The target was a bacterial UPF0033 domain-containing protein, with this sequence: MNGIKPDKVQESVGQACPMPIVHMAKNMRTMSAGQVLEIKADDEGAHADIRSWCEQTGNEFLGEEDAGEYFRYFVRRKA

The starting binder was an antibody Fv, with these chains: VH: QVQLQQSGADLVRPGASVKLSCTASGFTMTRIYIHWVKQRPEQGLEWIGRIFARTQEAKYAPKFQDKATLTADTSSNTAYLQLSSLTSEDTAVYYCGRFDPGDSWGQGTTLTVSS VL: DIVMTQSQKLMSTSVGDRVSITCKASQILDDVVAWYQQKPGQSPKPLIYLQSFRNTGVPDRFTGSGSGTDFTLTINNVQSDDLADYFCLQESENSYTFGAGTKLELK

Co-folded model of the target and the binder:
């Protein structure tokens, strides 16, 4: 992701869906508005799940990056 | 459309082994976790385990550790559930599927273990 | 291991009613509860994830609620198409366990 610096990194490699989403929801509760969470996950299904969760909660999906062994997802906590 | 197609109904004898299949269409299962679930009318749904096809890493519920073996073949886009030492307790419908908000399960495979 | 108990095996209802299906966990859960619908001869269909979020295409008359050990699926304005079996599922890190199910039938 184009120079985005996360405020927190979530380690979810080896976690089948929905566990990355569960942990994302928990992390978001501890984060301040405008902060960015990076989620590392290897389940390709997490892409759709994270977007759906963001749409339902109003949090911003910033993008994703394929890092080979895992994906990097970036979500901004809503204002 | 993402779909999981399961093998047809099977009738087997006690003591034998069987291998059930689950083929993905509309996506490549290489980087997807595939789960397997057993359903009997009176015992409901039981999670068997799950596999990540790229690494072949599988995890099992304790009850199924010595009963089930999960494998996947990325070249055929197919996951497999092998059940060993079959007994009447293994008579059930077996589903493959994904536990995420946007996906569905296969149609199920009925396995009957009978003498 | 976490046990999920659905105390009602069978519930009778009429079209237009509001029904609540309950699920009790043997220990406190951190909102990792899902609900599934299953019609005769069909595979389970996801309805609710993370206790209260609807899956894509699920009508808003299905709502999930609860916390701790007590979780509820509520169906408002029941339709004939809602007559099915309903299962709760907990999805903790090392355990996936289903409730035994609640059958919703027309009376």
């Amino acid at each position: 992701m184009n120079g985005i610096k996360p405020d927190k990194v979530q380690e979810s490699v080896g976690q089948a869906c929905p566990m990355p989403i569960v942990h994302m929801a928990k992390n978001m509760r501890t984060m301040s508005a405008g902060q960015v969470l990076e989620i590392k996950a290897d389940d390709e299904g997490a892409h759709a799940d994270i977007r759906s969760w963001c749409e339902q909660t109003g949090n911003e999906f910033l993008g994703e990056e394929d890092a080979g062994e895992y994906f990097r997802y970036f979500v901004r906590r809503k204002a | 459309q993402v779909q999981l197609q399961q093998s047809g109904a099977d009738l087997v004898r006690p003591g034998a082994s069987v291998k059930l299949s689950c083929t993905a269409s509309g996506f490549t299962m290489t980087r997807i976790y595939i789960h397997w679930v057993k359903q009997r009318p009176e015992q409901g749904l039981e999670w068997i385990g799950r596999i990540f096809a790229r690494t072949q890493e599988a995890k099992y519920a304790p009850k199924f550790q010595d009963k089930a073996t999960l494998t996947a073949d990325t070249s055929s886009n197919t996951a497999y559930l092998q059940l060993s030492s079959l007994t009447s307790e293994d008579t059930a419908v077996y589903y493959c599927g994904r536990f995420d908000p946007g996906d569905s399960w296969g149609q199920g495979t009925t396995l009957t273990v009978s003498s | 291991d976490i046990v999920m108990t659905q105390s009602q095996k069978l519930m009778s209802t009429s079209v237009g009613d509001r029904v609540s299906i309950t699920c009790k966990a043997s220990q406190i859960l951190d909102d990792v509860v899902a609900w599934y619908q299953q019609k005769p001869g069909q595979s389970p269909k996801p309805l609710i994830y993370l206790q209260s979020f609807r899956n894509t295409g699920v009508p808003d008359r299905f709502t999930g609620s609860g916390s701790g050990t007590d979780f509820t699926l509520t169906i408002n304005n029941v339709q004939s198409d809602d007559l099915a079996d309903y299962f709760c599922l907990q999805e903790s890190e090392n355990s996936y366990t289903f409730g035994a199910g609640t059958k919703l039938e027309l009376k």

The site had an acidic side, formed by the target's D42, D43, E44, D49, D66 and E69, next to a loop running from G14 to P18. The heavy chain covered much of this region, while the light chain lay against target helices bearing M19, V22, K26, W53 and Q56.

All structures and binding effects here were predicted by computer, and none was measured at the bench. I'll number residues sequentially along each chain, rather than by an antibody scheme, and label the binder's as heavy-chain or light-chain. Each round was compared with the baseline, the best design up to that point.

We began with heavy-chain D100→S in CDR-H3, where the aspartate pressed against another negative charge, the target's D49. When this mutation was modeled, the complex was stabilized. Serine formed a hydrogen bond to D49, and relief from charge repulsion probably explained the gain. This became the baseline.

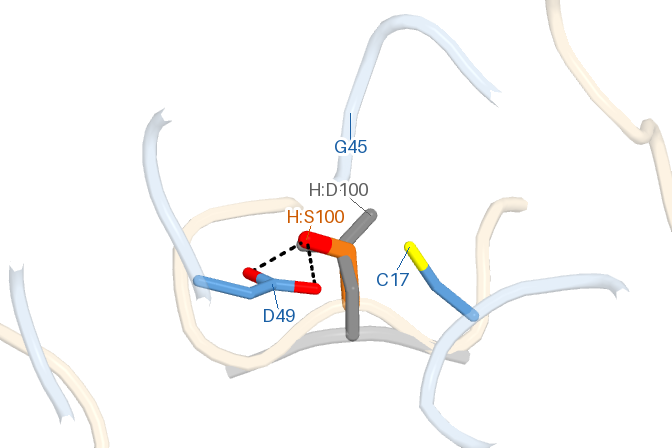
Heavy-chain D100→S beside target C17, G45 and D49, with the old side chain gray, the new one orange and the target's residues blue. Each close-up shows one of several predicted models, with close polar atoms joined by dashes; the discussion ignores those that don't recur across predictions.

Round two was heavy-chain I32→Y/F52→Y. The isoleucine had rested on target E44, and the phenylalanine on D42. The predicted interaction suffered badly. The binder adopted a different pose, with the tyrosines against target C17 and A16, respectively. Perhaps the original arrangement lacked room for them, though either could have been responsible.

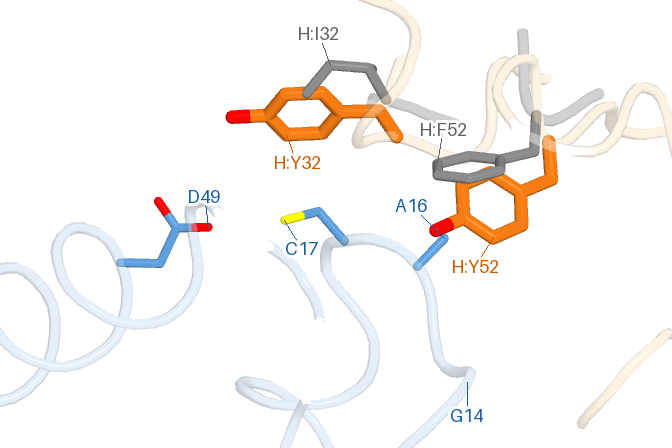
Heavy-chain I32→Y/F52→Y near target G14, A16, C17 and D49, with the old binder overlaid on the new pose.

Round three changed only the ring lying on target D42, with heavy-chain F52→R. This variant's engagement likely faded, according to the model. Yet arginine kept the contact, formed a salt bridge with D42 and hydrogen-bonded to its backbone. Those contacts didn't explain the loss, although the cost of immobilizing a flexible, well-hydrated side chain might have.

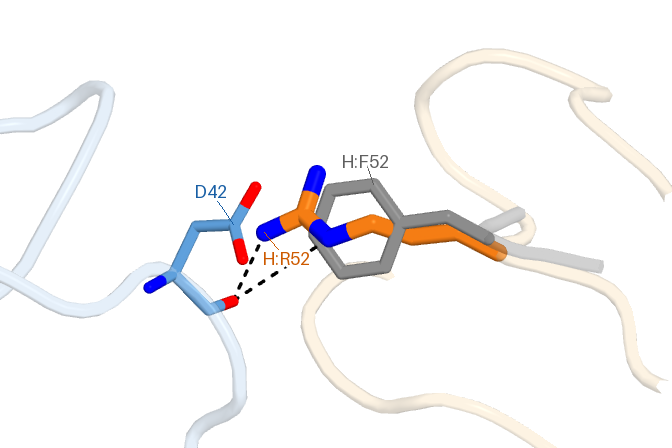
Heavy-chain F52→R beside target D42.

Next came heavy-chain Y33→I/P101→R. The tyrosine had spanned target G14, Q15, A16, D42 and D43, hydrogen-bonding to D42 and the G14 backbone, while the proline sat on D49. With both mutations modeled, the complex was strongly destabilized. Isoleucine reached only A16 and D43. Arginine bonded to target D49 through the backbone and also to S52, and heavy-chain R54 gained a salt bridge to D42. Losing the tyrosine's network plausibly outweighed these additions.

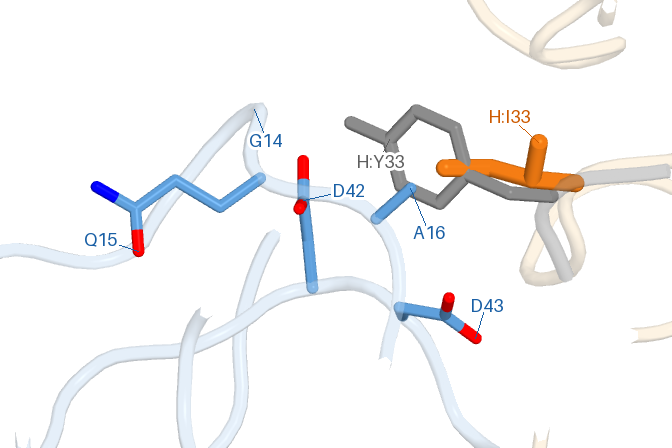
Heavy-chain Y33→I among target G14, Q15, A16, D42 and D43.

In round five, heavy-chain F99→D/S100→T replaced a phenylalanine that grazed target C17 and P18, and the serine bonded to D49. The computed interaction suffered. Threonine settled against target G45 without that bond, while aspartate brushed C17, P18 and D49. Bringing negative charge back near D49 was one possible cause.

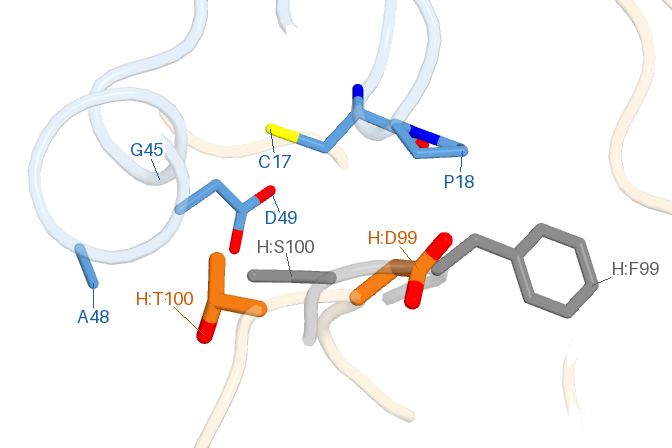
Heavy-chain F99→D/S100→T near target C17, P18, G45 and D49.

Round six, heavy-chain R54→D, reversed the charge of a CDR-H2 residue lying against target E69. Predicted engagement faded sharply. The model could not place this variant reliably, so there were no new contacts to interpret, but repulsion from E69 was a reasonable suspicion.

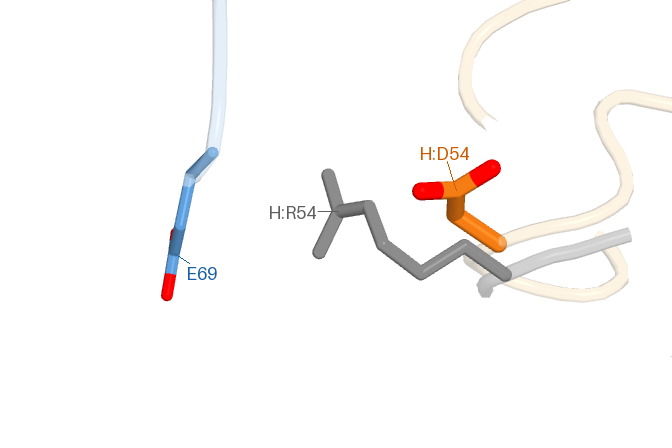
Heavy-chain R54→D near target E69, with the variant overlaid on the earlier design's pose.

Round seven was heavy-chain R31→Y in CDR-H1. The arginine had formed salt bridges with target E44 and D66, leaned on F71 and shared a backbone-to-backbone hydrogen bond with E44. When tyrosine was modeled, the complex was destabilized. The pose changed, leaving the ring only skimming target E44, G45 and A48. The arginine had probably helped anchor the binder on this acidic patch.

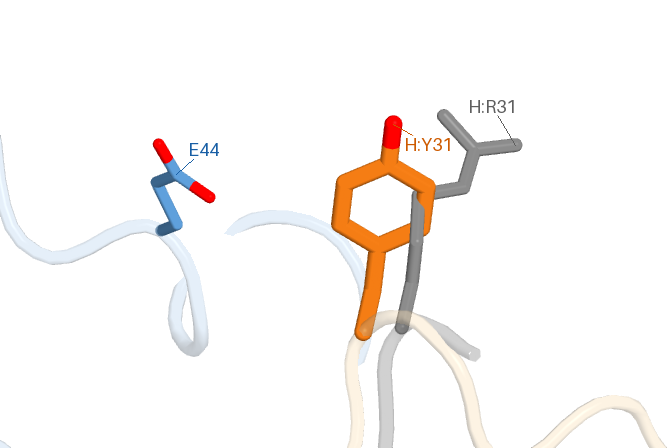
Heavy-chain R31→Y near target E44, with the old binder overlaid on the new pose.

With heavy-chain R54→G, round eight removed the side chain that touched target E69. The modeled interaction suffered, and glycine made no consistent contact. The loss was smaller than with aspartate, suggesting that removing arginine cost something and placing an acid there cost more.

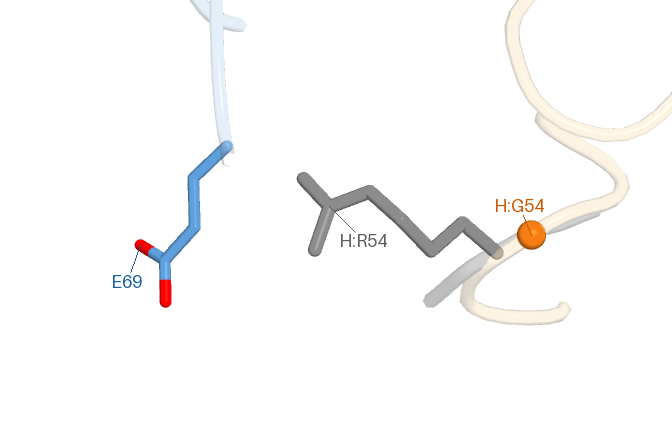
Heavy-chain R54→G near target E69.

Round nine, heavy-chain I32→S/P101→F, changed the residues resting on target E44 and D49, respectively. This variant's engagement likely intensified, by the model's estimate. Serine only brushed target D43 and E44, while phenylalanine reached P18 and I21 as well as D49, to which it made a backbone hydrogen bond. Heavy-chain S100 lost its own bond to D49. The added hydrophobic contact may have helped, though the smaller serine could have contributed too. Both mutations entered the baseline.

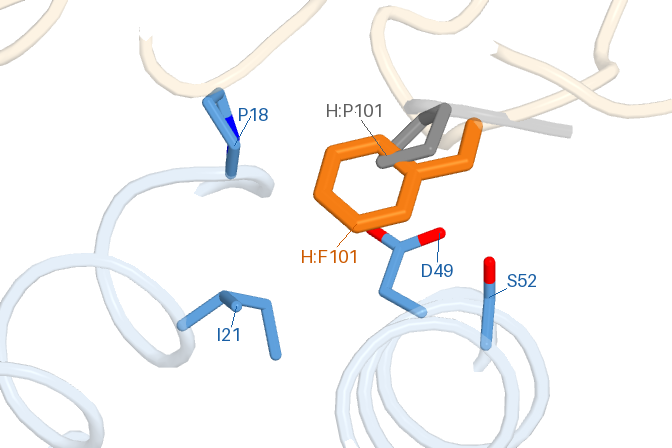
Heavy-chain P101→F among target P18, I21, D49 and S52.

Round ten combined heavy-chain F101→E/light-chain E91→M, replacing that ring on target P18, I21 and D49, and a glutamate on P18. The modeled complex was essentially unaffected, so the baseline stayed. Methionine still touched P18. The new glutamate lay along target A48, D49 and S52 and kept the backbone bond, while heavy-chain S32 gained a hydrogen bond to E44. An acid beside D49 was therefore tolerable here, possibly because gains and losses canceled.

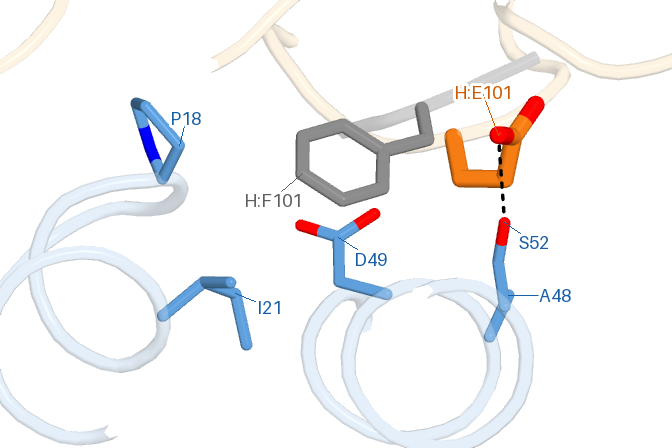
Heavy-chain F101→E among target P18, I21, A48, D49 and S52.

Then came heavy-chain F52→W/F101→L, changing the ring on target D42 and the ring on P18, I21 and D49. The predicted interaction suffered greatly. Leucine held on to D49 alone. Tryptophan touched both D42 and D43, but heavy-chain Y33 no longer nestled against D42, and heavy-chain R54 lost its packing against E69. Crowding by tryptophan, the shorter reach of leucine, or both could have been at fault.

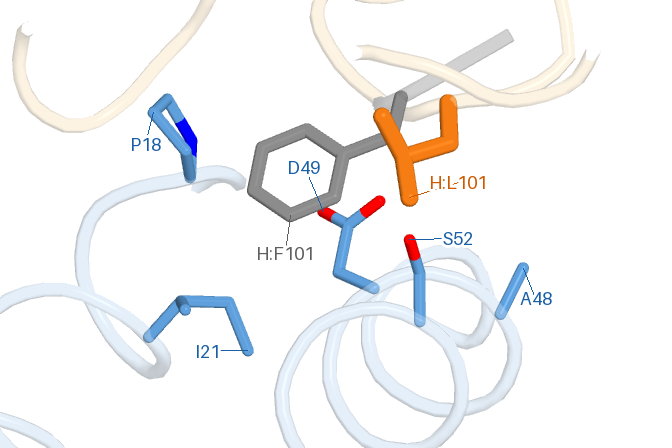
Heavy-chain F101→L among target P18, I21, A48, D49 and S52.

Round twelve was heavy-chain T28→V/light-chain Y96→W. The threonine had only grazed target E44, and the tyrosine A16 and C17. Engagement was predicted to fade. Both replacements remained marginal, valine near E44 and tryptophan near C17 and P18. Elsewhere, heavy-chain F101 gained contact with target S52, and heavy-chain Y33 lost its packing against D42. These shifts offered no clear explanation.

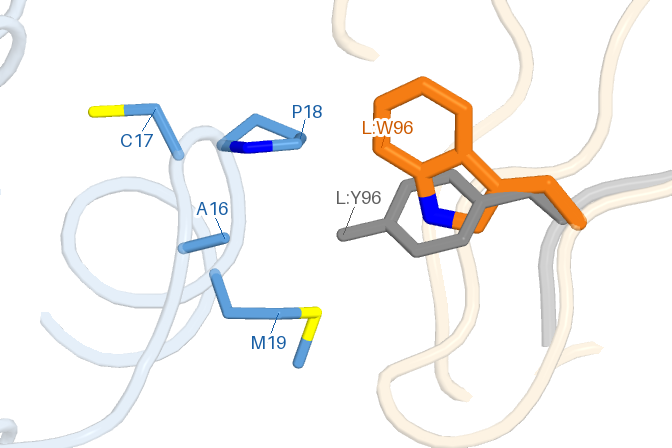
Light-chain Y96→W beside target A16, C17, P18 and M19.

In round thirteen, heavy-chain S100→Y/F101→Y replaced a serine lightly touching target C17, G45 and D49, and the phenylalanine on P18, I21 and D49. When the pair was modeled, the complex was destabilized. The first tyrosine pressed against target C17, G45 and A48, and the second against A48, D49 and S52, keeping the backbone bond. Two adjacent rings may have been too much bulk for this spot.

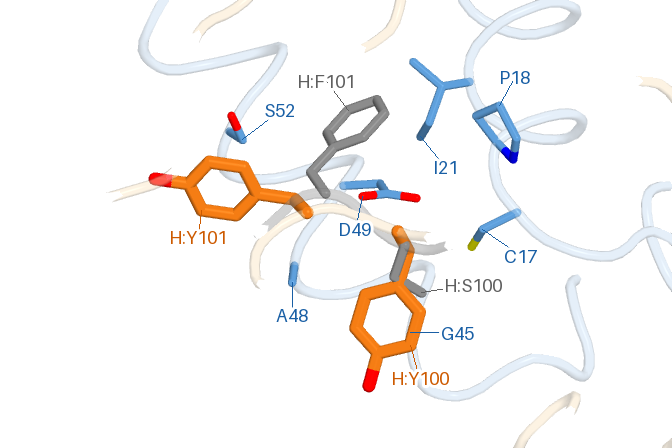
Heavy-chain S100→Y/F101→Y near target C17, G45, A48, D49 and S52.

Round fourteen brought heavy-chain Y33→M/light-chain D30→W. The tyrosine had linked the target's G14 loop to D42 and D43, and the aspartate had formed a salt bridge with K26. The computed interaction suffered severely. Methionine retained only target A16 and D43, while tryptophan lay on V22 and K26, and light-chain L50 lost V22. Both mutations traded polar bonds for nonpolar contact, apparently a poor exchange.

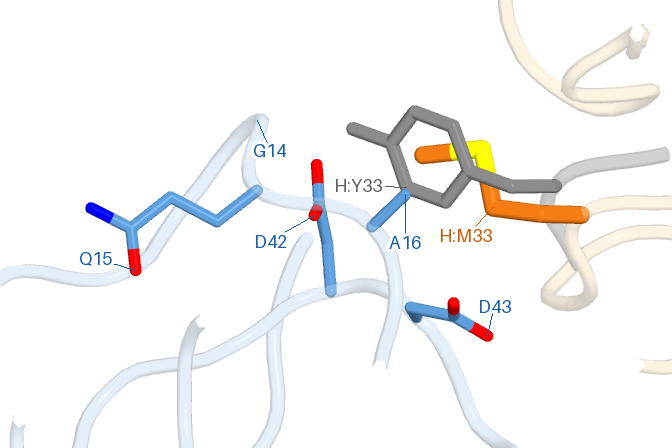
Heavy-chain Y33→M among target G14, Q15, A16, D42 and D43.

Round fifteen, heavy-chain Y33→P/light-chain L50→F, changed the same bridging tyrosine and the leucine on target V22. Expected engagement faded steeply. Proline touched just target A16 and D43, and phenylalanine moved onto P18, I21 and D49. Heavy-chain R54 lost its hold on target E69, and light-chain R54 its backbone bond to Q56. The missing tyrosine was again a suspect, although the disturbance spread across both chains.

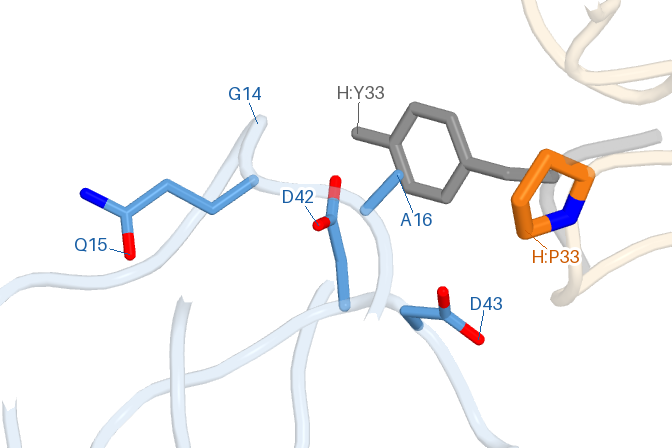
Heavy-chain Y33→P among target G14, Q15, A16, D42 and D43.

Round sixteen was heavy-chain F101→Y/light-chain V32→G. The phenylalanine had covered target P18, I21 and D49, and the valine V22. When these were modeled, the complex was stabilized, and both joined the baseline. Tyrosine lay along target A48, D49 and S52 with the backbone bond intact, while glycine scarcely reached V22. Light-chain Y49 and Y96 gained hydrogen bonds to the backbones of target W53 and C17, respectively, and light-chain E93 met Q15. Removing the valine may have let the light chain settle, and this time the new tyrosine had a small neighbor, but neither mutation was tested alone.

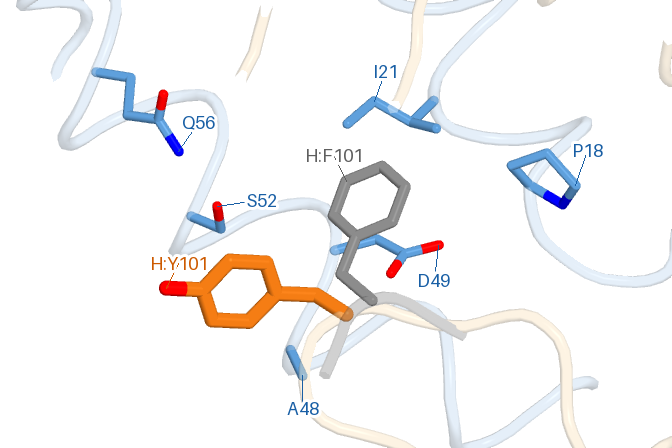
Heavy-chain F101→Y among target P18, I21, A48, D49 and S52.

In round seventeen, heavy-chain R54→Y/Y101→F replaced an arginine now only brushing target E69, and the tyrosine on A48, D49 and S52. The predicted interaction suffered. The new tyrosine rested on E69, while phenylalanine kept only D49 and its backbone bond. Losing either the positive charge or the wider helix contact could have mattered.

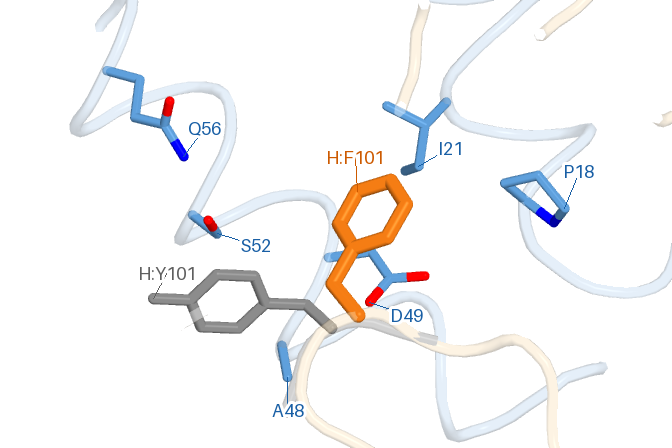
Heavy-chain Y101→F among target P18, I21, A48, D49 and S52.

Round eighteen, heavy-chain Y33→H/Y101→F, changed the tyrosine bonded to target G14 and D42 and the one along A48, D49 and S52. In the model, engagement likely faded. Histidine touched target A16 and hydrogen-bonded to D43, and phenylalanine returned to P18 and I21 while keeping D49. The light-chain bonds to the target's W53 and C17 backbones disappeared. Histidine seemed too short to bridge as tyrosine had, though either mutation could have contributed.

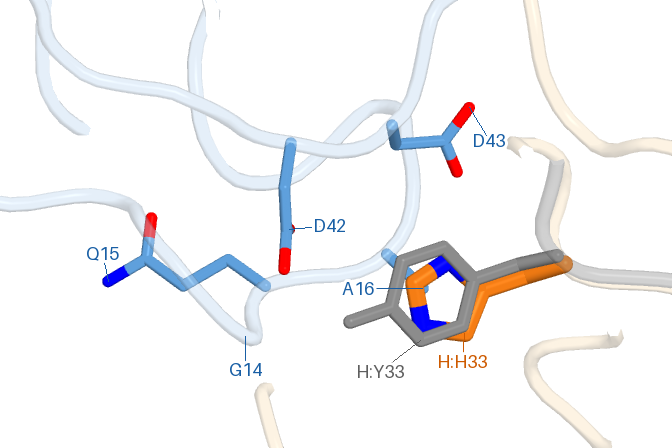
Heavy-chain Y33→H among target G14, Q15, A16, D42 and D43.

The best design overall came from round sixteen. Relative to the start, it carried heavy-chain I32→S/D100→S/P101→Y and light-chain V32→G, and it was predicted to engage the target far better, with a confidently modeled interface.

Its sequences were: VH: QVQLQQSGADLVRPGASVKLSCTASGFTMTRSYIHWVKQRPEQGLEWIGRIFARTQEAKYAPKFQDKATLTADTSSNTAYLQLSSLTSEDTAVYYCGRFSYGDSWGQGTTLTVSS VL: DIVMTQSQKLMSTSVGDRVSITCKASQILDDGVAWYQQKPGQSPKPLIYLQSFRNTGVPDRFTGSGSGTDFTLTINNVQSDDLADYFCLQESENSYTFGAGTKLELK

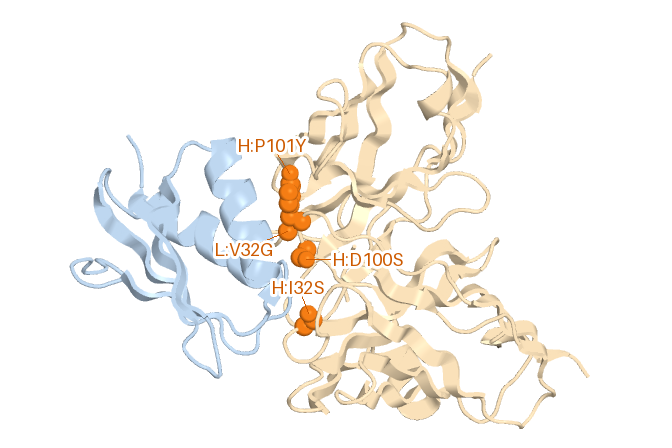
The whole final complex, with the target pale blue, the binder pale orange and the side chains that differ from the start as orange spheres.

So what did this target want? The predictions favored keeping heavy-chain R31 against target E44 and D66, heavy-chain F52 on D42, and heavy-chain R54 near E69, each supported by single mutations. They also favored heavy-chain Y33, whose ring and hydroxyl joined the target's G14 loop to D42. Every design without it fared worse, although each carried a second mutation.

Around target D49, the predictions favored a small, neutral serine at heavy-chain 100 beside an aromatic residue at heavy-chain 101, with tyrosine in the best combination. Small residues at position 32 of each chain accompanied the gains. The best design's light chain offered D30 and D31 to the target's positive K26, while light-chain Y49, L50 and F53 covered the helical surface around target I21, V22 and W53.

The predictions argued against acids at heavy-chain 54 or 100, against paired rings at heavy-chain 100 and 101, and against assuming that an extra salt bridge would improve a position where a ring already fitted.